The target was the 3',5'-cyclic adenosine monophosphate phosphodiesterase CpdA: MIVLTDLHLLPEGGRIIGLDPFGRVAAAIAHINAHHPDAERVIVTGDLTHRGDAASYERVRELLGRLVVPCSIMLGNHDDRDAFFTAFPGAPRDRNGFAQHVTTVGGYRLVMLDTIKDRSPAGTLCDRRLAWLDEALADRAPAIVFMHHPPHPTGFAGMDAIALDNGDAFHALAARAGNVRLVVAGHVHRTISGVYNGLPFAVFKSPVHQQPMVLDAGDTSLSVDEPGAYGILLLGERGVTVHTDDFALTTAAATY

The starting nanobody was: EVQLVESGGGVVQPGGSLRLSCAASGFTFSAHIMYWYRQAAGIERELIASISILGVTHYVDSVKGRFTISRDNSENTMYLQMNSLRAEDTGLYYCTALYIDGSSFDDSSPKYWGQGTLVTVSS

This is the structural model for those sequences.
Amino acid sequence: MIVLTDLHLLPEGGRIIGLDPFGRVAAAIAHINAHHPDAERVIVTGDLTHRGDAASYERVRELLGRLVVPCSIMLGNHDDRDAFFTAFPGAPRDRNGFAQHVTTVGGYRLVMLDTIKDRSPAGTLCDRRLAWLDEALADRAPAIVFMHHPPHPTGFAGMDAIALDNGDAFHALAARAGNVRLVVAGHVHRTISGVYNGLPFAVFKSPVHQQPMVLDAGDTSLSVDEPGAYGILLLGERGVTVHTDDFALTTAAATY
Amino acid sequence: EVQLVESGGGVVQPGGSLRLSCAASGFTFSAHIMYWYRQAAGIERELIASISILGVTHYVDSVKGRFTISRDNSENTMYLQMNSLRAEDTGLYYCTALYIDGSSFDDSSPKYWGQGTLVTVSS
């Protein structure tokens, strides 16, 4: 299973720190099609667009239309829920209109959350979204929870200030449910893994632009041109193995 | 009502060619990834070729360079051109479709299968 995150697409000609998001996402998709054509699914964990505009969502549609494997698309703080549903009218939503849904792959429940907080770069899970999550976990099947905003600190002080604002409520719910095996997040644009309150997590880089590797940095406006990557989840009977694929690095294999 | 109808199968000698068709109706064809599967006797269905909504293709190694998948959205039809056929290509060929725009369909989403079209490569 593949995880893409933080695409930050712009209208034609738009660039971020001189980088072309469209070209970089296209390269990631071409790499997925070539190297992982048997992947069960691609999960896109939000920030599809940089500004939530209709023109950028048309570019998201164009790029995702190149995939030869199924995908699930989620929203981040740069996305606009109304513009998204206009561009993707068939996209799933829960009974309250949030971009939340569950799918099943390899005996795992894949739970996709909507962590958008109105008019904020931070995320939230309101009481209705938490109630939905509680129901989604009720069958006690092994679950992987995907969410744009990490529900835990990452050590990047600026990004931690705009993470999920009620991460404690999420973790209390996950602990009561007892079947969450991994949390997968985006938002930070860094490869991060660890365990928080006994719950394993993984955060992946953007295919486009990255958070500078400066722990305790408070400035969330800085970005760097480090090579893009995407995540790979290997779903096994006894657990999940997490890989990253540094698709932007051009190296040939050789016998040593 | 969704329908997928495969056609173009037949008996052919090794090294020969066939062109399969998959005619689709009852859904927005242009919004679906299209696939060819084949099933040899005593074996599970295997994916052999894929084509995205924008015409990007992928093939398994056993058919790469010999088979070509294509689509015509104006005719709601997908094709599989099979060249340099081998005895191991013998089997029942199915097409199927996956709706892409919402990525909402889990493995419980309807997978629409036709009757298949039989390809026999005589030994």
């Amino acid at each position: 299973m593949i995880v893409l995150t933080d695409l930050h697409l712009l209208p034609e000609g738009g660039r971020i720190i001189g980088l072309d998001p469209f070209g970089r996402v296209a390269a990631a998709i071409a790499h997925i099609n070539a190297h992982h054509p048997d992947a069960e699914r691609v999960i896109v964990t939000g920030d599809l667009t940089h500004r939530g505009d209709a023109a950028s969502y048309e570019r998201v549609r164009e790029l995702l239309g190149r995939l030869v494997v199924p995908c699930s698309i989620m929203l981040g703080n740069h996305d606009d829920r109304d513009a998204f549903f206009t561009a993707f009218p068939g996209a799933p939503r829960d009974r309250n209109g949030f971009a939340q849904h569950v799918t099943t792959v390899g005996g795992y429940r894949l739970v996709m959350l909507d962590t958008i907080k109105d008019r904020s770069p931070a995320g939230t899970l309101c009481d209705r979204r938490l109630a939905w999550l509680d129901e989604a976990l009720a069958d006690r099947a092994p679950a992987i929870v995907f969410m744009h905003h990490p529900p835990h600190p990452t050590g990047f002080a600026g990004m931690d200030a705009i993470a999920l604002d009620n991460g404690d409520a999420f973790h209390a719910l996950a602990a009561r449910a007892g079947n969450v095996r991994l949390v997968v997040a985006g938002h930070v644009h860094r490869t991060i893994s660890g365990v928080y309150n006994g719950l394993p997590f993984a955060v992946f880089k953007s295919p486009v632009h990255q958070q500078p590797m400066v722990l305790d940095a408070g400035d969330t406006s800085l970005s760097v041109d480090e090579p893009g990557a995407y995540g790979i989840l290997l779903l096994g009977e006894r657990g999940v193995t997490v890989h990253t694929d540094d698709f932007a690095l051009t190296t040939a294999a050789a016998t040593y | 009502e969704v329908q997928l109808v495969e056609s173009g199968g037949g008996v052919v000698q090794p090294g020969g060619s066939l062109r399969l068709s998959c005619a689709a109706s009852g859904f927005t064809f242009s919004a679906h990834i299209m696939y060819w599967y084949r099933q040899a006797a005593g074996i599970e269905r295997e994916l052999i070729a894929s084509i995205s909504i924008l015409g990007v293709t992928h093939y398994v190694d056993s058919v790469k360079g010999r088979f070509t998948i294509s689509r015509d959205n104006s005719e709601n039809t997908m094709y599989l051109q099979m060249n340099s056929l081998r005895a191991e290509d013998t089997g029942l060929y199915y097409c199927t479709a996956l709706y892409i725009d919402g990525s909402s369909f889990d493995d419980s989403s309807p997978k629409y299968w036709g009757q298949g079209t039989l390809v026999t490569v005589s030994s």

All structures and effects on binding described here were computed, and none has been tested experimentally.

The first swap, Tyr99Ala, removed a ring in the binder's CDR3 that only grazed the target's Gly90. It was expected to improve binding. Alanine merely brushed target Pro70, so the benefit probably came from shedding bulk that did little at the interface. This became the working design.

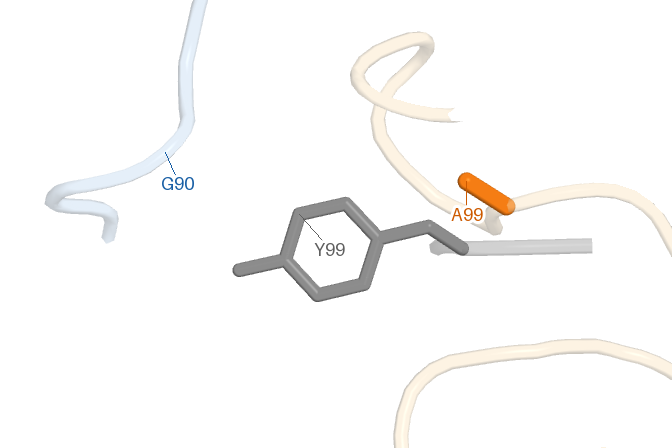
Tyr99Ala near target Gly90, with the old side chain gray, the new one orange and the target blue. Each close-up shows one of several predicted models, with close polar atoms joined by dashes; the description keeps to bonds found in a majority of the models.

Phe105Tyr added a hydroxyl to a CDR3 ring that had no consistent contact with the target. The variant gave a large predicted gain in affinity. Tyr105 hydrogen-bonded to target Glu40 and, through its backbone, to Arg41. Elsewhere, binder Leu47 settled against target Pro37, the Gly102 backbone bonded to target Arg41, and Asp106 to target Thr103. Pairing the hydroxyl with a carboxylate plausibly anchored the loop. The working design now carried Ala99 and Tyr105.

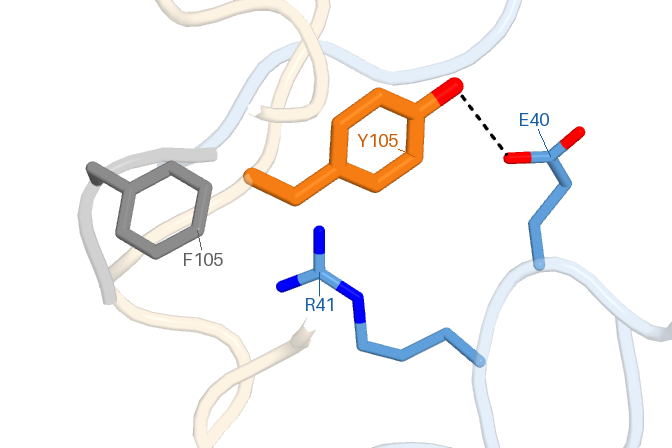
Phe105Tyr with target Glu40 and Arg41, the old binder superposed on the new pose.

Leu98Trp enlarged a CDR3 residue that rested on target Pro70. In the model, it seemed to diminish affinity sharply. The indole reached both Pro70 and Arg41, but the binder shifted: despite new contacts elsewhere, its Ile33 left target Val69 and Pro70, and Leu47 left Pro37. The ring apparently fitted only by displacing the nanobody.

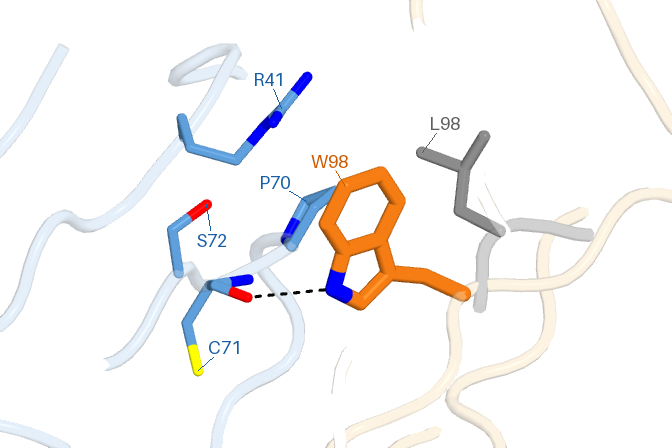
Leu98Trp with target Arg41, Pro70, Cys71 and Ser72.

Ser50Phe placed an aromatic ring in CDR2, where serine lay against target Val68. The variant was predicted to bind far less avidly than the working design. No reliable binding mode emerged, which suggested too little room for a ring.

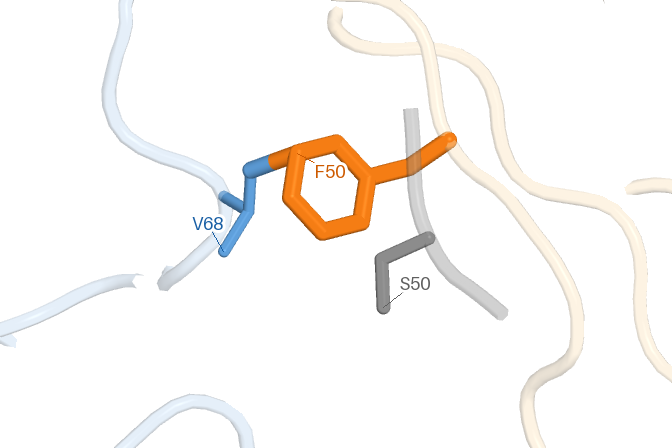
Ser50Phe beside target Val68.

Ile53Val trimmed one carbon from a CDR2 side chain touching target Gly65. In terms of computed binding, it was a long step backward. Valine still met Gly65, and binder Gly102 gained a backbone bond with target Cys71, but Leu47, His58 and Tyr105 lost their respective contacts with target Pro37, Ala34 and Arg41. The local packing did not explain so large an effect.

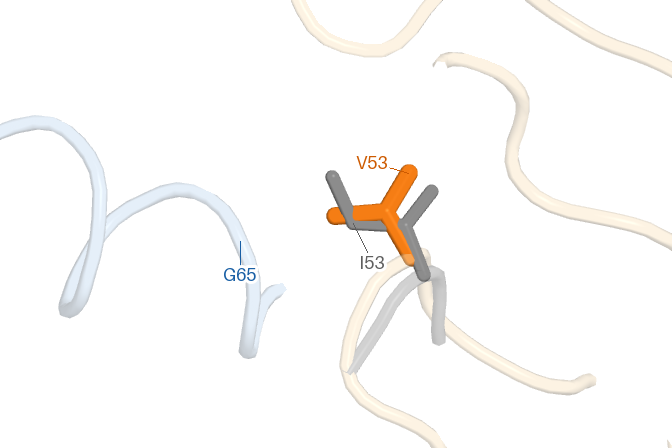
Ile53Val beside target Gly65.

Ser52Arg replaced a CDR2 serine that hydrogen-bonded to the target's Gly65 backbone and leaned on Arg66. With this swap applied, predicted binding went down steeply. The model could not place the binder with confidence. Arginine presumably sacrificed the hydroxyl's bond while bringing bulk and positive charge next to Arg66.

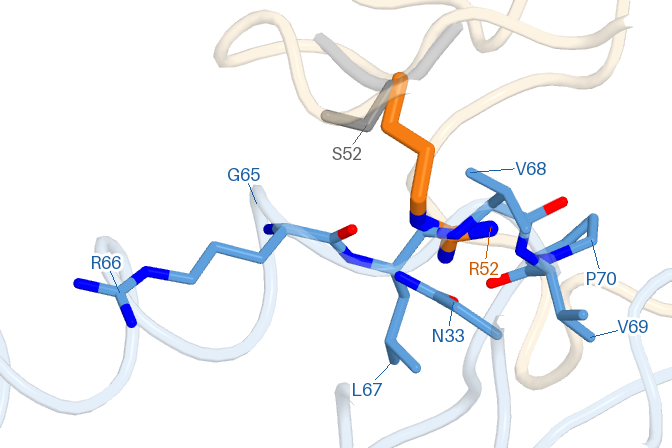
Ser52Arg superposed on the earlier pose, with target Asn33 and Gly65 through Pro70.

Ile100Asn put an amide on a CDR3 residue whose backbone paired with that of target Cys71. It was expected to weaken binding greatly. Asparagine bonded to the target backbone at Leu64 and Cys71, but binder Gly102 and Tyr105 lost their bonds to Arg41, and Leu47 came off Pro37. The new polar contacts may have drawn the loop out of position.

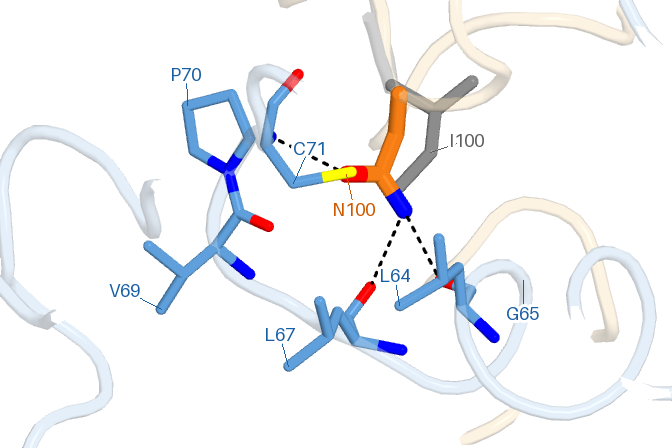
Ile100Asn with target Leu64, Cys71 and nearby residues.

Ser50Leu tried an aliphatic side chain in place of the serine beside target Val68. The result was a large predicted loss of affinity. As with phenylalanine, no convincing complex formed, so size probably mattered more here than matching a hydrophobic neighbor.

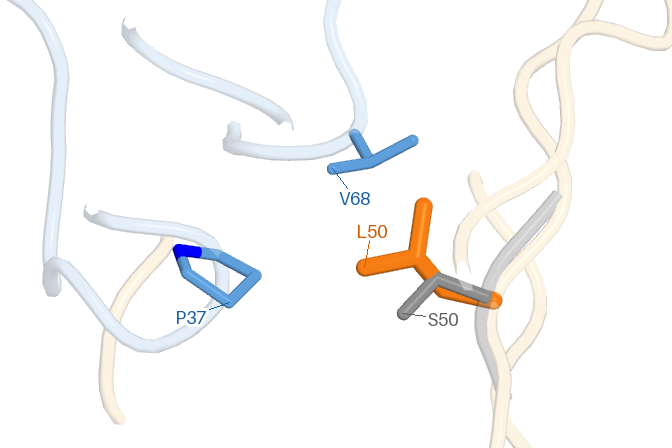
Ser50Leu superposed on the earlier pose, with target Pro37 and Val68.

Ala99Trp returned a ring to the CDR3 position where alanine lightly touched target Pro70. It seemed to diminish modelled affinity severely. The binder's placement became uncertain, leaving no contacts to interpret, but alanine's advantage over both tyrosine and tryptophan pointed to a preference for something small.

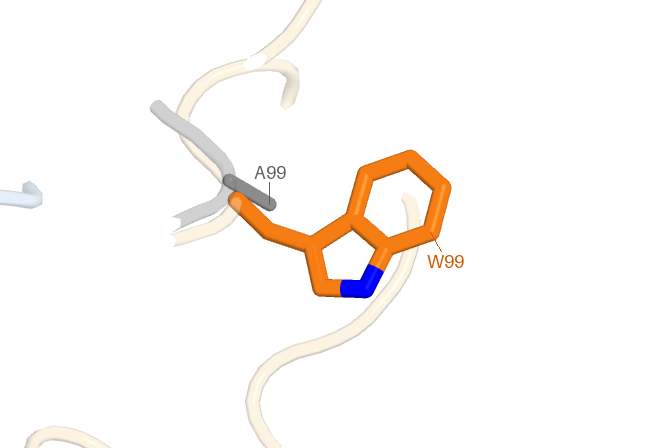
Ala99Trp, with no target residue near enough to draw.

Ile33Leu moved the branch point of a CDR1 side chain seated on target Val68, Val69 and Pro70. The variant was predicted to bind much less avidly than the working design. Leucine touched the same residues, yet binder Leu47 lost target Pro37, and Gly102 and Tyr105 lost their bonds to Arg41. Isoleucine's exact shape perhaps set the angle of the whole nanobody.

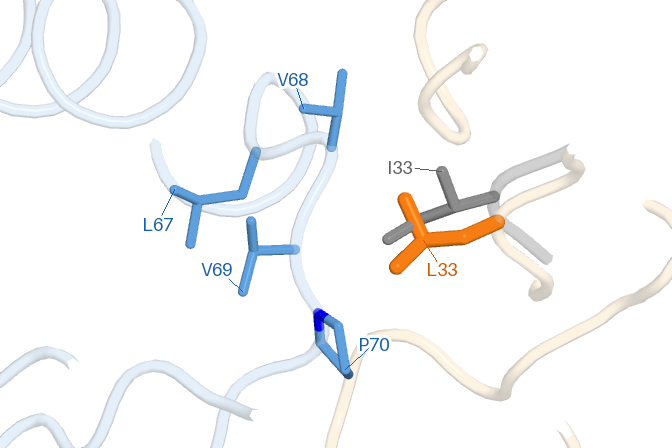
Ile33Leu against target Leu67 through Pro70.

Ile33Ala cut the same side chain, lying across target Val68 to Pro70, back to a methyl. For predicted binding, this was a major step backward. No dependable pose was found, probably because alanine could not cover this hydrophobic patch as isoleucine did.

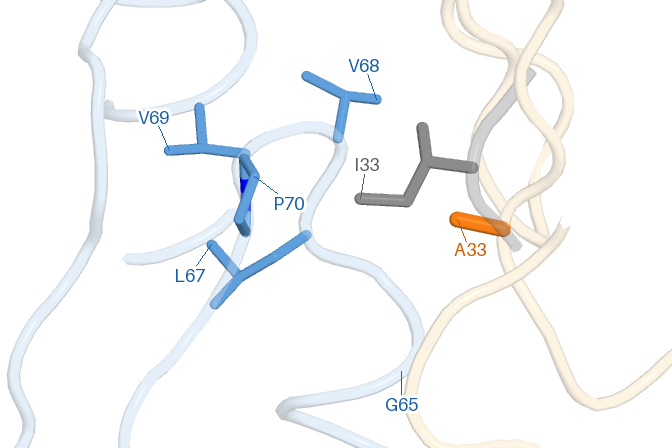
Ile33Ala with target Gly65 and Leu67 through Pro70.

Gly102Trp added an indole to the CDR3 glycine whose backbone bonded to target Arg41. With it in place, computed binding went down. Tryptophan lay against target Cys71, Ile73 and Ala91, but the backbone bonds from binder positions 100, 102 and 105 disappeared, as did the contact of Leu47 with Pro37. The added packing apparently could not repay those losses.

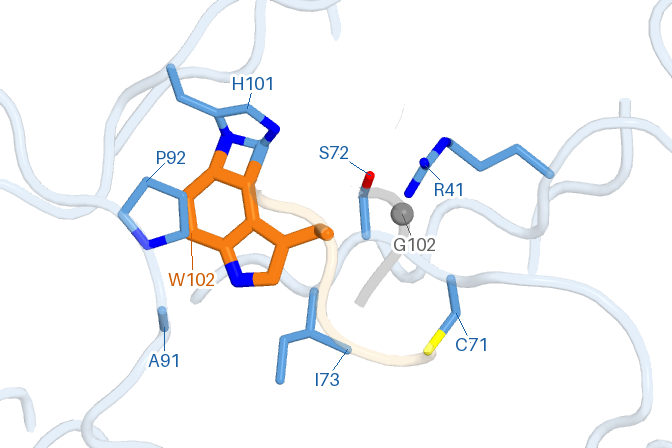
Gly102Trp among target residues including Arg41, Cys71, Ile73 and Ala91.

Ser52Asp introduced a carboxylate where serine bonded to target Gly65 and touched Arg66. It was expected to weaken binding substantially. The binder had no well-defined position, despite the prospect of a salt bridge. Since both charges fared badly, the site probably needed a small, neutral hydrogen-bond donor.

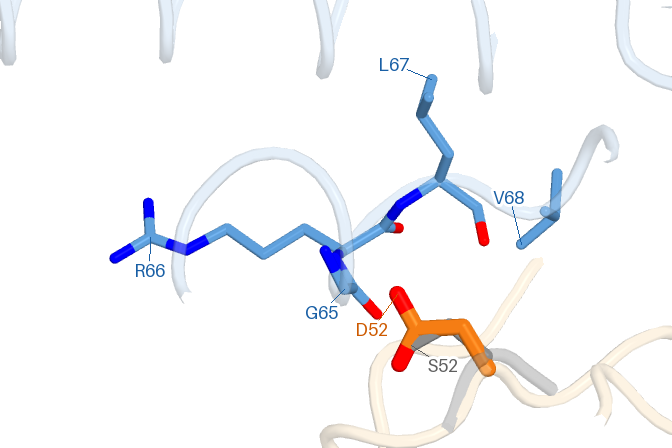
Ser52Asp superposed on the earlier pose, with target Gly65 through Val68.

Gly102Leu gave an aliphatic side chain to the glycine bonded to target Arg41. The variant showed a large predicted loss of affinity. Leucine contacted target Ser72 and Pro92 instead, and the binder moved, with His58 leaving target Asn33 and Ala34, and Leu47 leaving Pro37. Because leucine did more harm than tryptophan, size alone was an unlikely cause; the loop may have depended on glycine's backbone freedom.

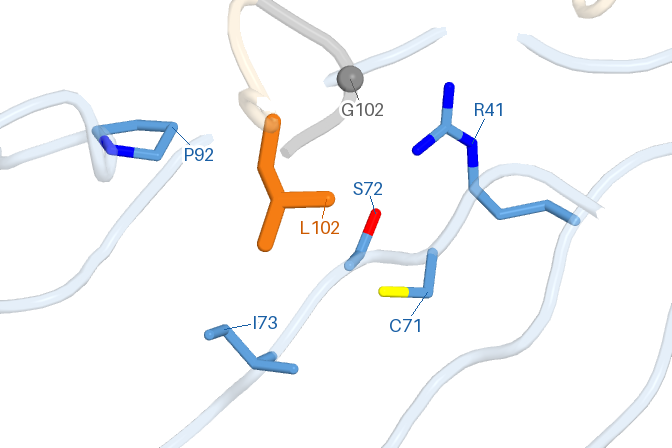
Gly102Leu near target Arg41, Ser72 and Pro92, the old binder superposed on the new pose.

Asp101Thr neutralized a CDR3 residue that only skimmed target Cys71 and Ser72. It seemed to diminish predicted affinity greatly. Threonine met target Ile73, but binder Tyr105 and Asp106 lost their bonds to Arg41 and Thr103, and Leu47 again left Pro37. The aspartate may have helped shape the loop.

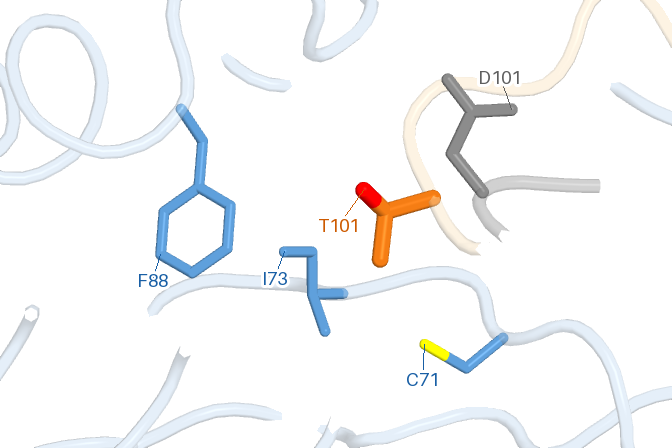
Asp101Thr with target Cys71, Ile73 and Phe88.

The best design therefore carried Tyr99Ala and Phe105Tyr, had a confidently modelled interface, and was predicted to bind far better than the start: EVQLVESGGGVVQPGGSLRLSCAASGFTFSAHIMYWYRQAAGIERELIASISILGVTHYVDSVKGRFTISRDNSENTMYLQMNSLRAEDTGLYYCTALAIDGSSYDDSSPKYWGQGTLVTVSS

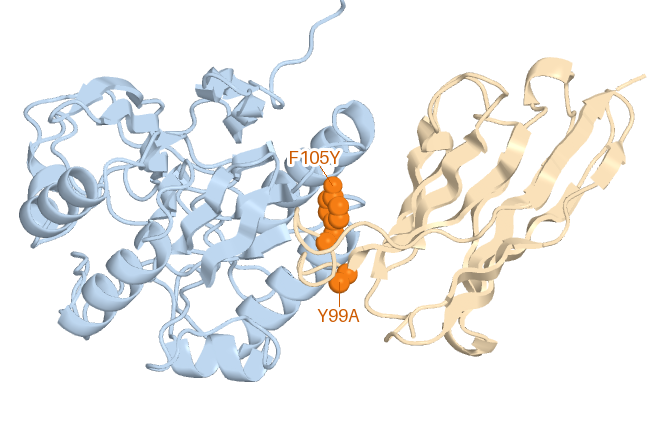
The final complex, with the target pale blue, the binder pale orange and the Tyr99Ala and Phe105Tyr side chains as orange spheres.

The predictions favored a binder that closely followed the target from Gly65 to Cys71. Ile33 and Leu98 supplied aliphatic packing, Ile53 and Val56 covered target Gly65 and Arg66, and Tyr35, Ser52, Leu54 and Ile100 hydrogen-bonded to the target backbone. Binder Leu47 and His58 held target Pro37, while CDR3 reached Glu40 and Arg41 through Tyr105 and Gly102, and Thr103 to Gly107 through Asp106 and Asp107.

On the binder, the models preferred tyrosine's hydroxyl at 105, small residues at 50, 52 and 99, glycine at 102, aspartate at 101, and isoleucine at 33, 53 and 100. They disfavored extra bulk at 50, 98, 99 and 102, either charge at 52, and new local contacts that came at the expense of the bonds to target Arg41 or the packing against Pro37.